Redesigning a strand-pairing minibinder against D,D-heptose 1,7-bisphosphate phosphatase

This site poses a mixed chemical problem. The target, a D,D-heptose 1,7-bisphosphate phosphatase from Bacteroidota, offers a β-strand whose backbone can pair with a partner strand. Helices on either side carry acids, a lysine and nonpolar side chains close together. A binder has to satisfy the strand's backbone, bury the greasy patches and place its charges opposite the right partners. The structures and binding outcomes described here all come from computation; none has been measured at the bench.

Target sequence: MIPAFLKQINNTWTLFLDRDGVINKQIIGGYVSTPEECEFLPGVLDSLVFFSSIFKRIIVITNQQGVGIGIMTEADLTIVHNHMIEVINKVGSNLDAIYYCTDRAETLDNCRKPSPFMAQKAIFDFPDIDLAKSIMVGDSLCDIEFGNNTGMKTIFTGSDYVDNQAASMADFKVKSLFELKTIIEKL
Starting minibinder, 68 residues: MTLEELRERLSRAESPDEARALLEAILELAGEKHGPPASLRKDPEGRFVPSFYYYEDGELSRYDFRDN

In silico complex, binder last:
């Protein structure tokens, strides 16, 4: 069943996206630390073009522990993100911001999802964000909890088989951003 | 090193990495238990600007790093 909020999307709504496993392919047991390692998932670029035409803005919210543990530098991460921005711009879409947290998962009171800290910074930067008119799309439990903690609508793109709790807590479930695009564009 | 000295050095930071390190030192002196979240945020000219966040007297503040 198509939830009512998907029919309400317009240019007062903000799209929040996880990065790894939603926009680009996740590296199991590793990190995307170079542009060559950043592989966009099927149909994501086309989907971002579509989303940029209906949402007010698109914001990425990503946990990037690889910096905090020393696998890569902040400069390395910036190169990856500039690469992603360049590719997205070339297809005719755009991002308005990328928020990232470099804390290790075990740090107390860290800025990582599911904590609302990155959303608070987004609202500070974009005061017209209405969280009740916002969607968080993610592939893991921390993404869904992040959206719930901040009052957003949530869409899960991960595997029910792997993360049943995330699937059950989300407002809606799709297999990919591309599937989300095909659903929304028919409404 | 004092908060005043760290803020003075932050005003002259020559790279995002240096700015991040100085800001983390400021947060540590203020008793914060996590590093600053960060962003690449589009400015009005369409350029992405590295930004770092911190609290100053209980109020949220943002440091924007600009090359020029």
């Amino acid at each position: 069943m198509i939830p009512a909020f998907l029919k309400q999307i317009n240019n007062t709504w903000t799209l929040f996206l996880d990065r790894d496993g939603v926009i680009n392919k996740q590296i199991i047991g590793g990190y995307v630390s170079t542009p060559e390692e950043c592989e966009f998932l099927p149909g994501v670029l086309d989907s971002l073009v579509f989303f940029s035409s209906i949402f007010k803005r698109i914001i990425v919210i990503t946990n990037q522990q690889g910096v905090g543990i020393g696998i890569m530098t902040e400069a390395d991460l910036t190169i990856v993100h500039n690469h992603m921005i360049e590719v997205i711009n070339k297809v005719g879409s755009n991002l308005d911001a990328i928020y990232y947290c470099t804390d290790r998962a075990e740090t107390l009171d860290n800025c990582r999802k599911p904590s609302p800290f990155m959303a608070q910074k987004a609202i500070f930067d974009f005061p017209d964000i209405d969280l009740a008119k916002s969607i968080m799309v993610g592939d893991s439990l921390c993404d869904i909890e992040f959206g719930n903690n901040t009052g957003m609508k949530t869409i899960f793109t991960g595997s029910d088989y792997v993360d049943n709790q995330a699937a059950s807590m989300a407002d809606f479930k799709v297999k990919s951003l591309f599937e989300l695009k095909t659903i929304i564009e028919k409404l | 090193m004092t908060l005043e000295e760290l803020r003075e050095r932050l005003s002259r930071a020559e790279s995002p990495d240096e700015a991040r390190a100085l800001l983390e030192a400021i947060l540590e002196l203020a008793g914060e238990k996590h590093g600053p979240p960060a962003s690449l945020r589009k400015d009005p000219e369409g350029r992405f600007v590295p930004s770092f966040y911190y609290y100053e007297d209980g109020e949220l503040s943002r440091y924007d790093f600009r090359d020029n």

In the starting model, the binder's first strand runs along target residues 97 to 101. Binder Ala38 and Leu40 pair through their backbones with target Tyr100 and Ile98. Around them, binder Arg20 forms a salt bridge with target Glu74, and binder Arg41 and Arg62 do the same with target Asp125. Binder Phe48 covers target Ile85 and Leu95, while binder Leu60 sits against target Lys121 and Phe124. This design is the first baseline.

1. The first candidate carries three edits in strand 1: Pro37Gly, Ala38Tyr and Lys42Val. In the baseline, Pro37 rests on target Cys111 and Lys121, Ala38 pairs with Tyr100 and touches its side chain, and Lys42 hydrogen-bonds to Asn94. With these edits, the candidate likely ranks far below the baseline as a binder, so the baseline stays. The model gives no trustworthy placement for the new residues, so the contacts cannot say which edit does the damage.

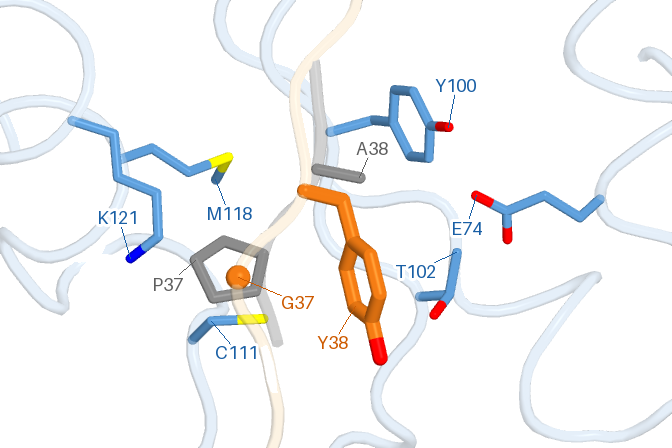
Close-up of Pro37Gly and Ala38Tyr near target Tyr100, Cys111 and Lys121, with old side chains gray, new ones orange and target residues blue. The close-ups each come from a single predicted structure, whose polar contacts are dashed; the discussion ignores those that don't recur across predictions.

2. The next candidate combines Pro36Lys, Pro37Asp and Leu40Tyr. Pro36, in the loop before strand 1, has no steady target contact. Pro37 covers Cys111 and Lys121, and Leu40 packs against Thr78 and His81 while its backbone pairs with Ile98. Engineered into the baseline, the three edits are predicted to tighten binding to the target, and this candidate becomes the new baseline. Lys36 now lies against Asp103, Asp37 forms a salt bridge with Lys121, and Tyr40 keeps its backbone pairing while reaching Asn82, Ile85 and Ile98, with a hydrogen bond to Asn82. Complementary charge and a larger aromatic surface probably help, though the edits are not separated.

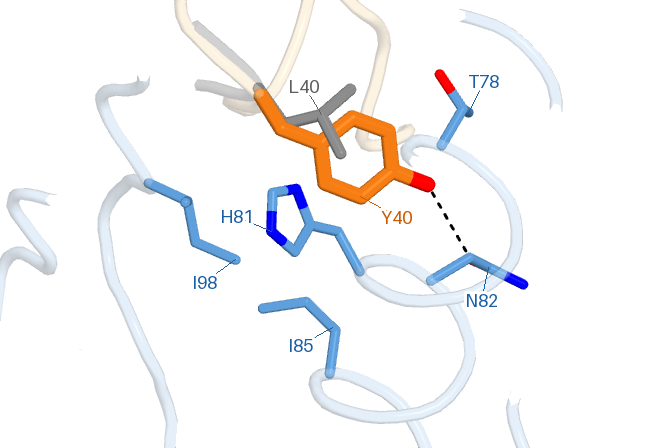
Close-up of Leu40Tyr with target Thr78, His81, Asn82, Ile85 and Ile98.

3. Asp17Leu and Pro50Thr come next. Asp17, on helix 2, now touches target Thr73 and Glu74, and its side chain hydrogen-bonds to the backbone of Glu74 and Ala75. Pro50, in strand 2, touches Thr78. With both edits, binding is predicted to hold steady, and the baseline is kept. Leu17 loses its steady contacts and Thr50 only grazes Tyr100, but the Lys36 backbone gains hydrogen bonds with Thr102. Those new bonds may offset the lost ones.

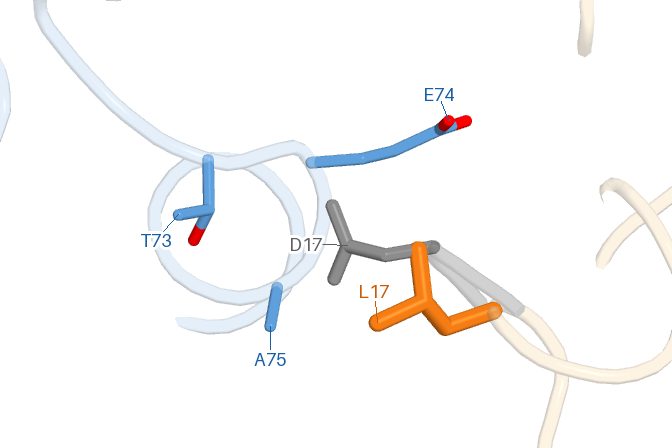
Close-up of Asp17Leu with target Thr73, Glu74 and Ala75.

4. This candidate brings Lys36Pro, Tyr40Val and Phe48Tyr together. Lys36 lies against Asp103, Tyr40 spans the helix from Thr78 to Ile85 and bonds to Asn82, and Phe48 packs on Ile85. The candidate likely ranks far below the baseline as a binder and is not carried forward. Pro36 has no steady contact and Val40 retains only its backbone pairing with Ile98. Tyr48 still covers Ile85 and adds hydrogen bonds to Asn89, Asn94 and the backbone of Leu95. Those extra polar contacts evidently do not compensate; the smaller Val40 side chain may be part of the cost.

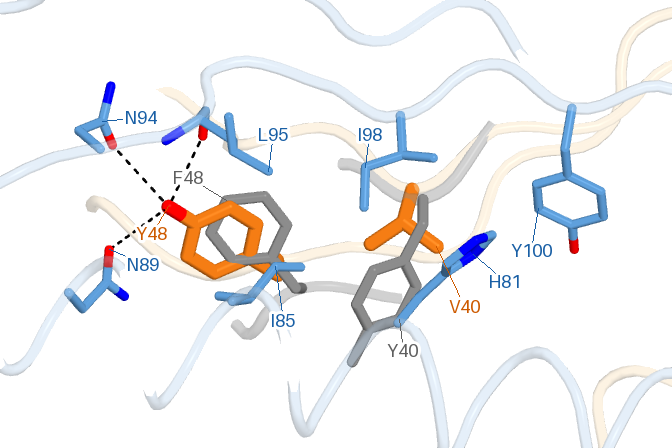
Close-up of Tyr40Val and Phe48Tyr with target His81, Ile85, Asn89, Asn94, Leu95 and Ile98.

5. Here Tyr40Trp is paired with Arg62Ile. Tyr40 makes the helix contacts just described, and Arg62, in strand 3, forms a salt bridge with Asp125. Engineered into the baseline, the pair is predicted to loosen binding to the target by a large margin, and the baseline stands. Neither new residue is placed reliably. Isoleucine cannot answer the charge on Asp125, which may contribute, but the effect of tryptophan cannot be separated from it.

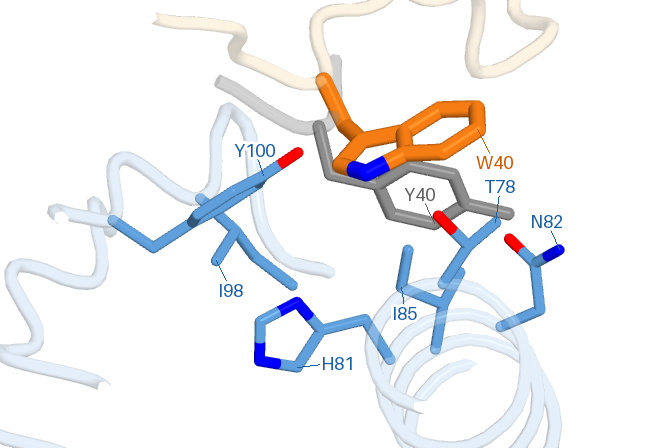
Close-up of Tyr40Trp with target Thr78, His81, Asn82, Ile85, Ile98 and Tyr100.

6. Asp17Lys and Phe48Ala are tried together. Asp17 holds the backbone of Glu74 and Ala75, and Phe48 covers Ile85. With these edits, binding is predicted to weaken greatly, and the baseline is unchanged. Neither Lys17 nor Ala48 makes a steady target contact, and Tyr40 loses His81 while gaining a hydrogen bond to Thr78. Alanine is probably too small to replace the phenylalanine's nonpolar cover, though Lys17 may share the blame.

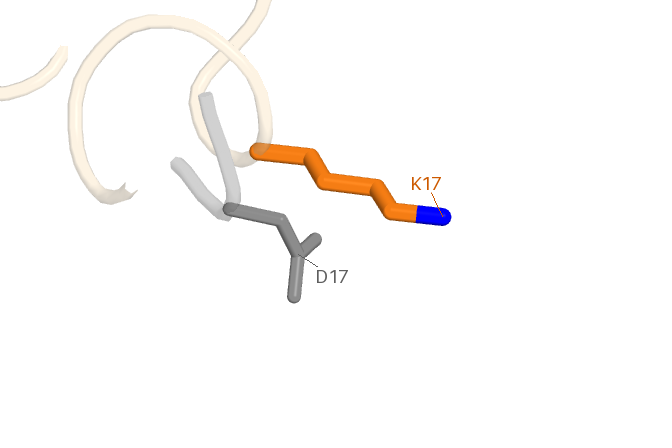
Close-up of Asp17Lys, with the old binder laid onto the new pose and no target residue close enough to be drawn.

7. Asp17Gly and Asp37Asn each remove an acid from the binder. Asp17 bonds to the target's helix backbone, and Asp37 forms a salt bridge with Lys121 while also touching Cys111 and Met118. The candidate likely ranks far below the baseline as a binder, and the baseline remains. The new residues have no reliable placement. Neutral asparagine cannot form the salt bridge with Lys121, a plausible but unisolated part of the loss.

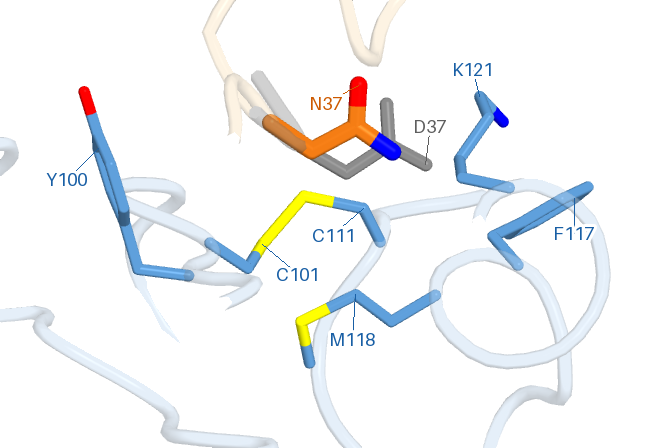
Close-up of Asp37Asn with target Cys111, Phe117, Met118 and Lys121.

8. Lys33Pro is joined by Phe52Tyr. Lys33, in a loop, only brushes Asp109, while Phe52, in strand 2, packs on Glu74. Engineered into the baseline, the two edits are predicted to loosen binding to the target, and they are set aside. Tyr52 still packs on Glu74 and adds a hydrogen bond to it, while Lys36 gains backbone bonds to Thr102 and Asp103. Against that, Pro16 and Asp17 lose contacts near Thr73 and Ala75. This mixed balance does not clearly explain the result.

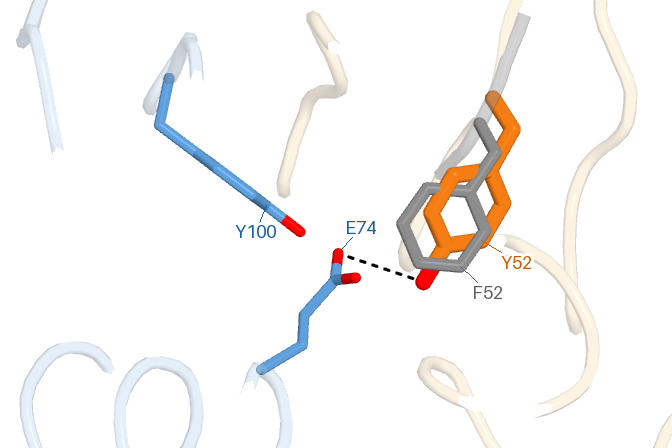
Close-up of Phe52Tyr with target Glu74 and Tyr100.

9. Lys36Pro returns, now with Ser39Met. Lys36 lies against Asp103, and Ser39, in strand 1, sits against Tyr99. With these edits, binding is predicted to weaken greatly, and the baseline stays in place. No dependable contacts are available for either new residue. Methionine is much bulkier than serine and may fit poorly here, but the proline could equally be responsible.

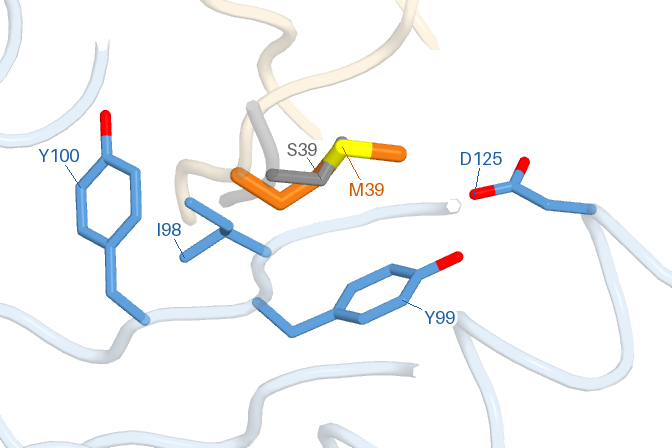
Close-up of Ser39Met with target Ile98, Tyr99, Tyr100 and Asp125.

10. The edits here are Lys36Pro, Tyr40Leu and Leu60Phe. Lys36 touches Asp103, Tyr40 covers the helix and bonds to Asn82, and Leu60, in strand 3, packs on Lys121 and Phe124. The candidate likely ranks far below the baseline as a binder, which is therefore retained. Leu40 keeps His81, Ile98 and the backbone pairing but loses Asn82 and Ile85. Phe60 trades Lys121 for Phe117 while keeping Phe124. Leucine has no polar group to bond to Asn82, which may account for some of the loss.

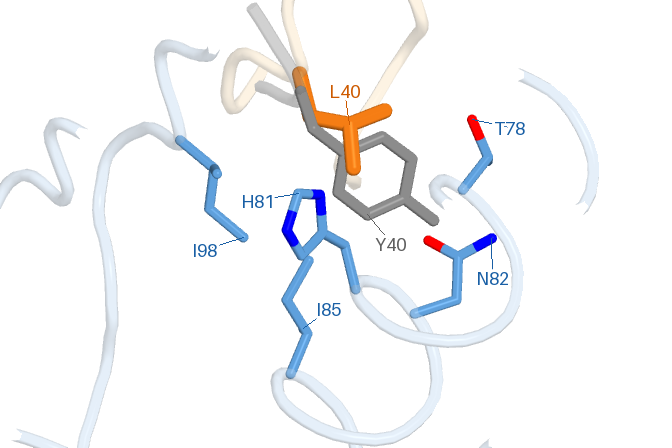
Close-up of Tyr40Leu with target Thr78, His81, Asn82, Ile85 and Ile98.

11. Tyr40Leu and Leu60Phe appear again, this time with Ala38Leu. Ala38 pairs with the backbone of Tyr100 and touches its side chain; the other two old residues make the contacts given above. Engineered into the baseline, the trio is predicted to loosen binding to the target severely, and the baseline holds. The whole binder shifts: Leu38 loses its pairing with Tyr100, Leu40 keeps only its pairing with Ile98, and Asp37 ends up near Glu74, where like charges repel. The larger residue at 38 may disturb the strand, but the edits act together.

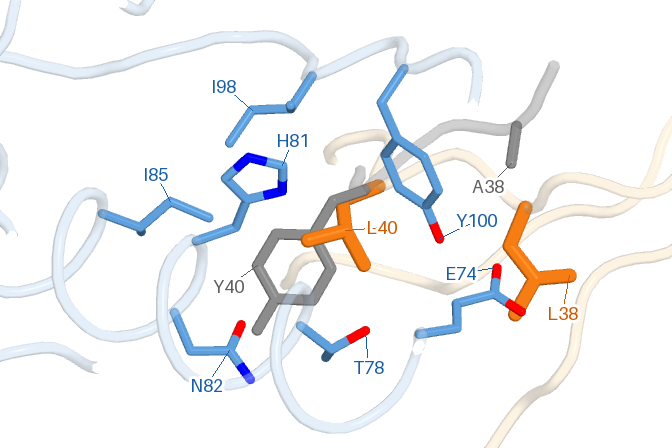
Close-up of Ala38Leu and Tyr40Leu with target Glu74, Thr78, His81, Asn82, Ile85, Ile98 and Tyr100.

12. Ala38Gly is combined with Asp67Pro. Ala38 makes its usual contacts with Tyr100, while Asp67, near the C-terminus, has no steady contact with the target. With these edits, binding is predicted to improve, and the candidate becomes the new baseline. Gly38 keeps the backbone pairing but not the side-chain contact, and Pro67 still touches nothing steadily. The Lys36 backbone now bonds with Thr102, a plausible source of gain, although Tyr40 gives up Asn82 and Ile85 for the backbone of Thr78.

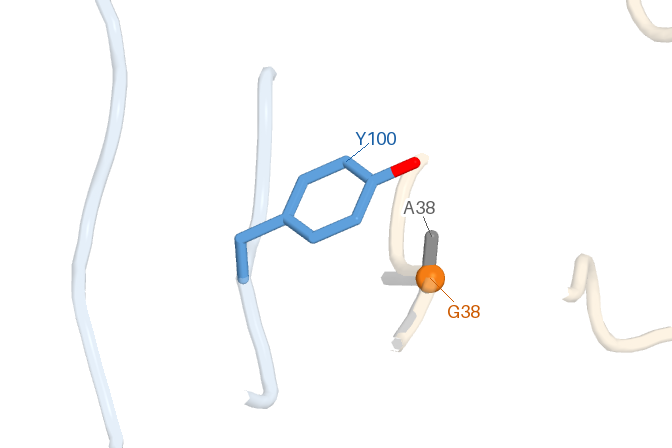
Close-up of Ala38Gly with target Tyr100.

13. Gly35Thr accompanies Gly38Ala, which restores the earlier residue at 38. Gly35 has no steady contact, and Gly38 pairs with Tyr100 through its backbone. The candidate likely ranks alongside the baseline as a binder, and the baseline is kept. Thr35 only skims Lys121, and Ala38 regains its side-chain contact with Tyr100. Tyr40 recovers Asn82 and Ile85, but Lys36 loses its backbone bonds to Thr102, so gains and losses may roughly cancel.

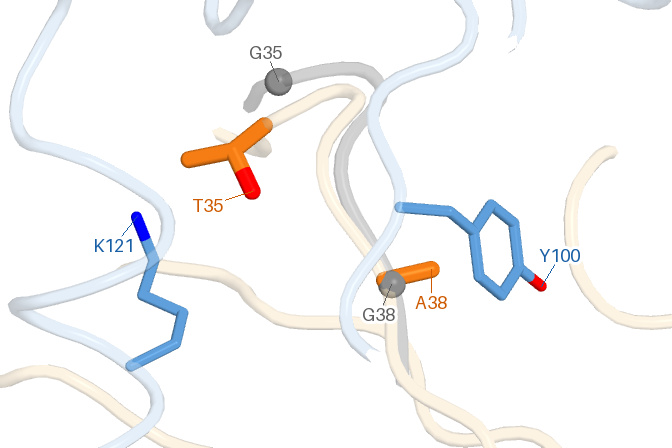
Close-up of Gly35Thr and Gly38Ala with target Tyr100 and Lys121.

14. Pro16Val is a single edit on helix 2. Pro16 packs on target Glu74 and Ala75. Engineered into the baseline, the Pro16Val mutation is predicted to tighten binding to the target, and it is carried forward as the new baseline. Val16 touches the same two residues, and Tyr40 regains its hydrogen bond to Asn82. Meanwhile, Asp17 sits close to the like-charged Glu74. Valine keeps a nonpolar surface here, but the contacts do not fully explain the gain.

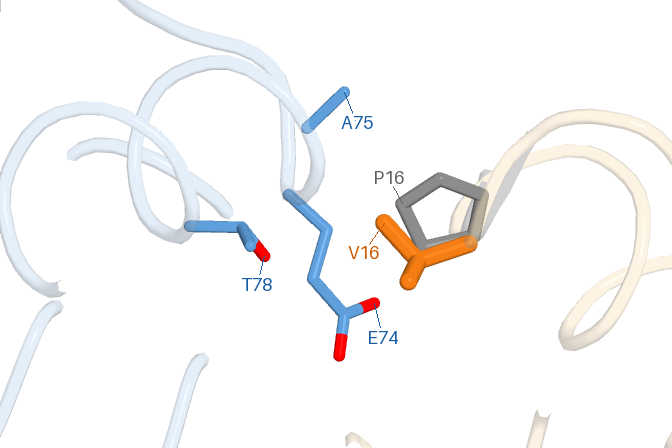
Close-up of Pro16Val with target Glu74, Ala75 and Thr78.

15. Phe48Tyr comes back, now with Tyr55Arg. Phe48 packs on Ile85 and Leu95, while Tyr55, also in strand 2, lies only loosely near Gln120 and Lys121. With these edits, binding is predicted to weaken greatly, and the baseline is unchanged. The new contacts cannot be read with confidence. An arginine near Lys121 could add charge repulsion, but the part played by Tyr48 remains open.

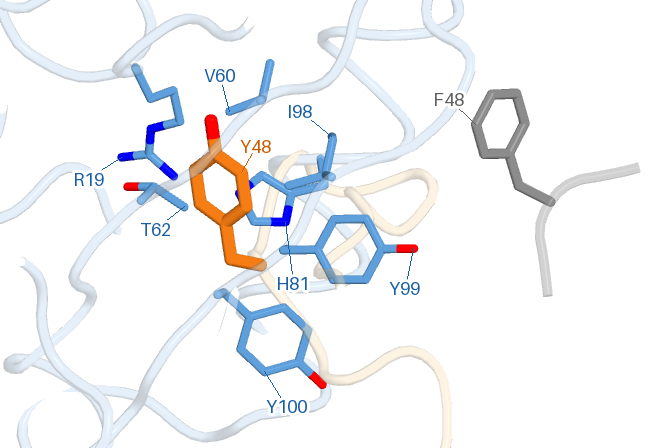
Close-up of Phe48Tyr, with the variant laid onto the earlier design's pose, near target His81, Ile98, Tyr99 and Tyr100.

16. Lys36Pro is now tested alone. Lys36 pairs with Thr102 through its backbone and lies against Asp103. The candidate likely ranks below the baseline as a binder, so Lys36 stays. Pro36 merely grazes Thr102, losing both the backbone pairing and the contact with Asp103. Loss of a positive charge beside that acid probably contributes.

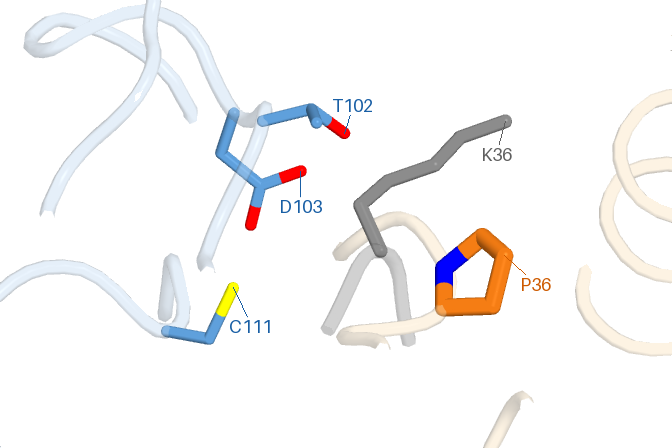
Close-up of Lys36Pro with target Thr102, Asp103 and Cys111.

The overall best is therefore the baseline established by Pro16Val, which also carries Pro36Lys, Pro37Asp, Ala38Gly, Leu40Tyr and Asp67Pro. It is predicted to bind far better than the starting design.

Final design: MTLEELRERLSRAESVDEARALLEAILELAGEKHGKDGSYRKDPEGRFVPSFYYYEDGELSRYDFRPN

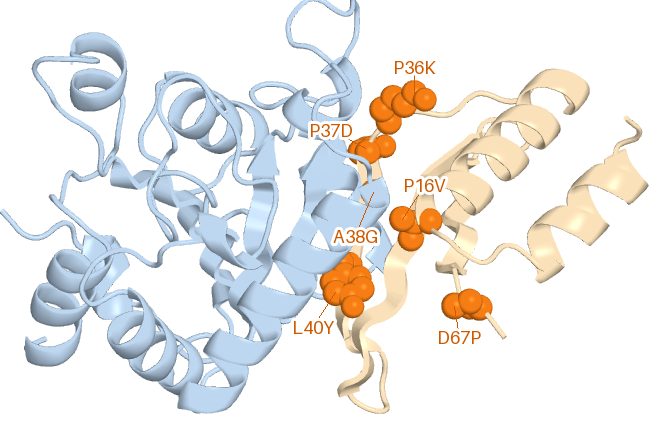
The whole final complex, with the target pale blue, the binder pale orange and the side chains that differ from the start shown as orange spheres.

What this target wants, as far as the predictions go, is a well-paired first strand with matched chemistry around it. They favor lysine at 36, where the proline swap is costly even alone, and aspartate at 37, facing Lys121. Position 38 seems to want a small residue: glycine and alanine are both tolerated, while tyrosine and leucine appear only in failing combinations. Tyrosine looks best at 40, combining aromatic cover with polar reach; valine, tryptophan and leucine all coincide with large losses, though never alone. Phenylalanine at 48 suits the nonpolar patch of Ile85 and Leu95, and neither alanine nor tyrosine has replaced it successfully, again always in company.

Valine at 16 is the one favorable swap seen in isolation. At 17, aspartate remains the choice, but leucine came out about even, so its role is uncertain. Arginines at 20, 41 and 62 answer Glu74 and Asp125; only the one at 62 was challenged, and not by itself. The predictions therefore advise keeping the strand pairing and the opposite charges, avoiding bulk at 38 and proline at 36, and not counting on an added hydrogen bond to repay lost fit elsewhere.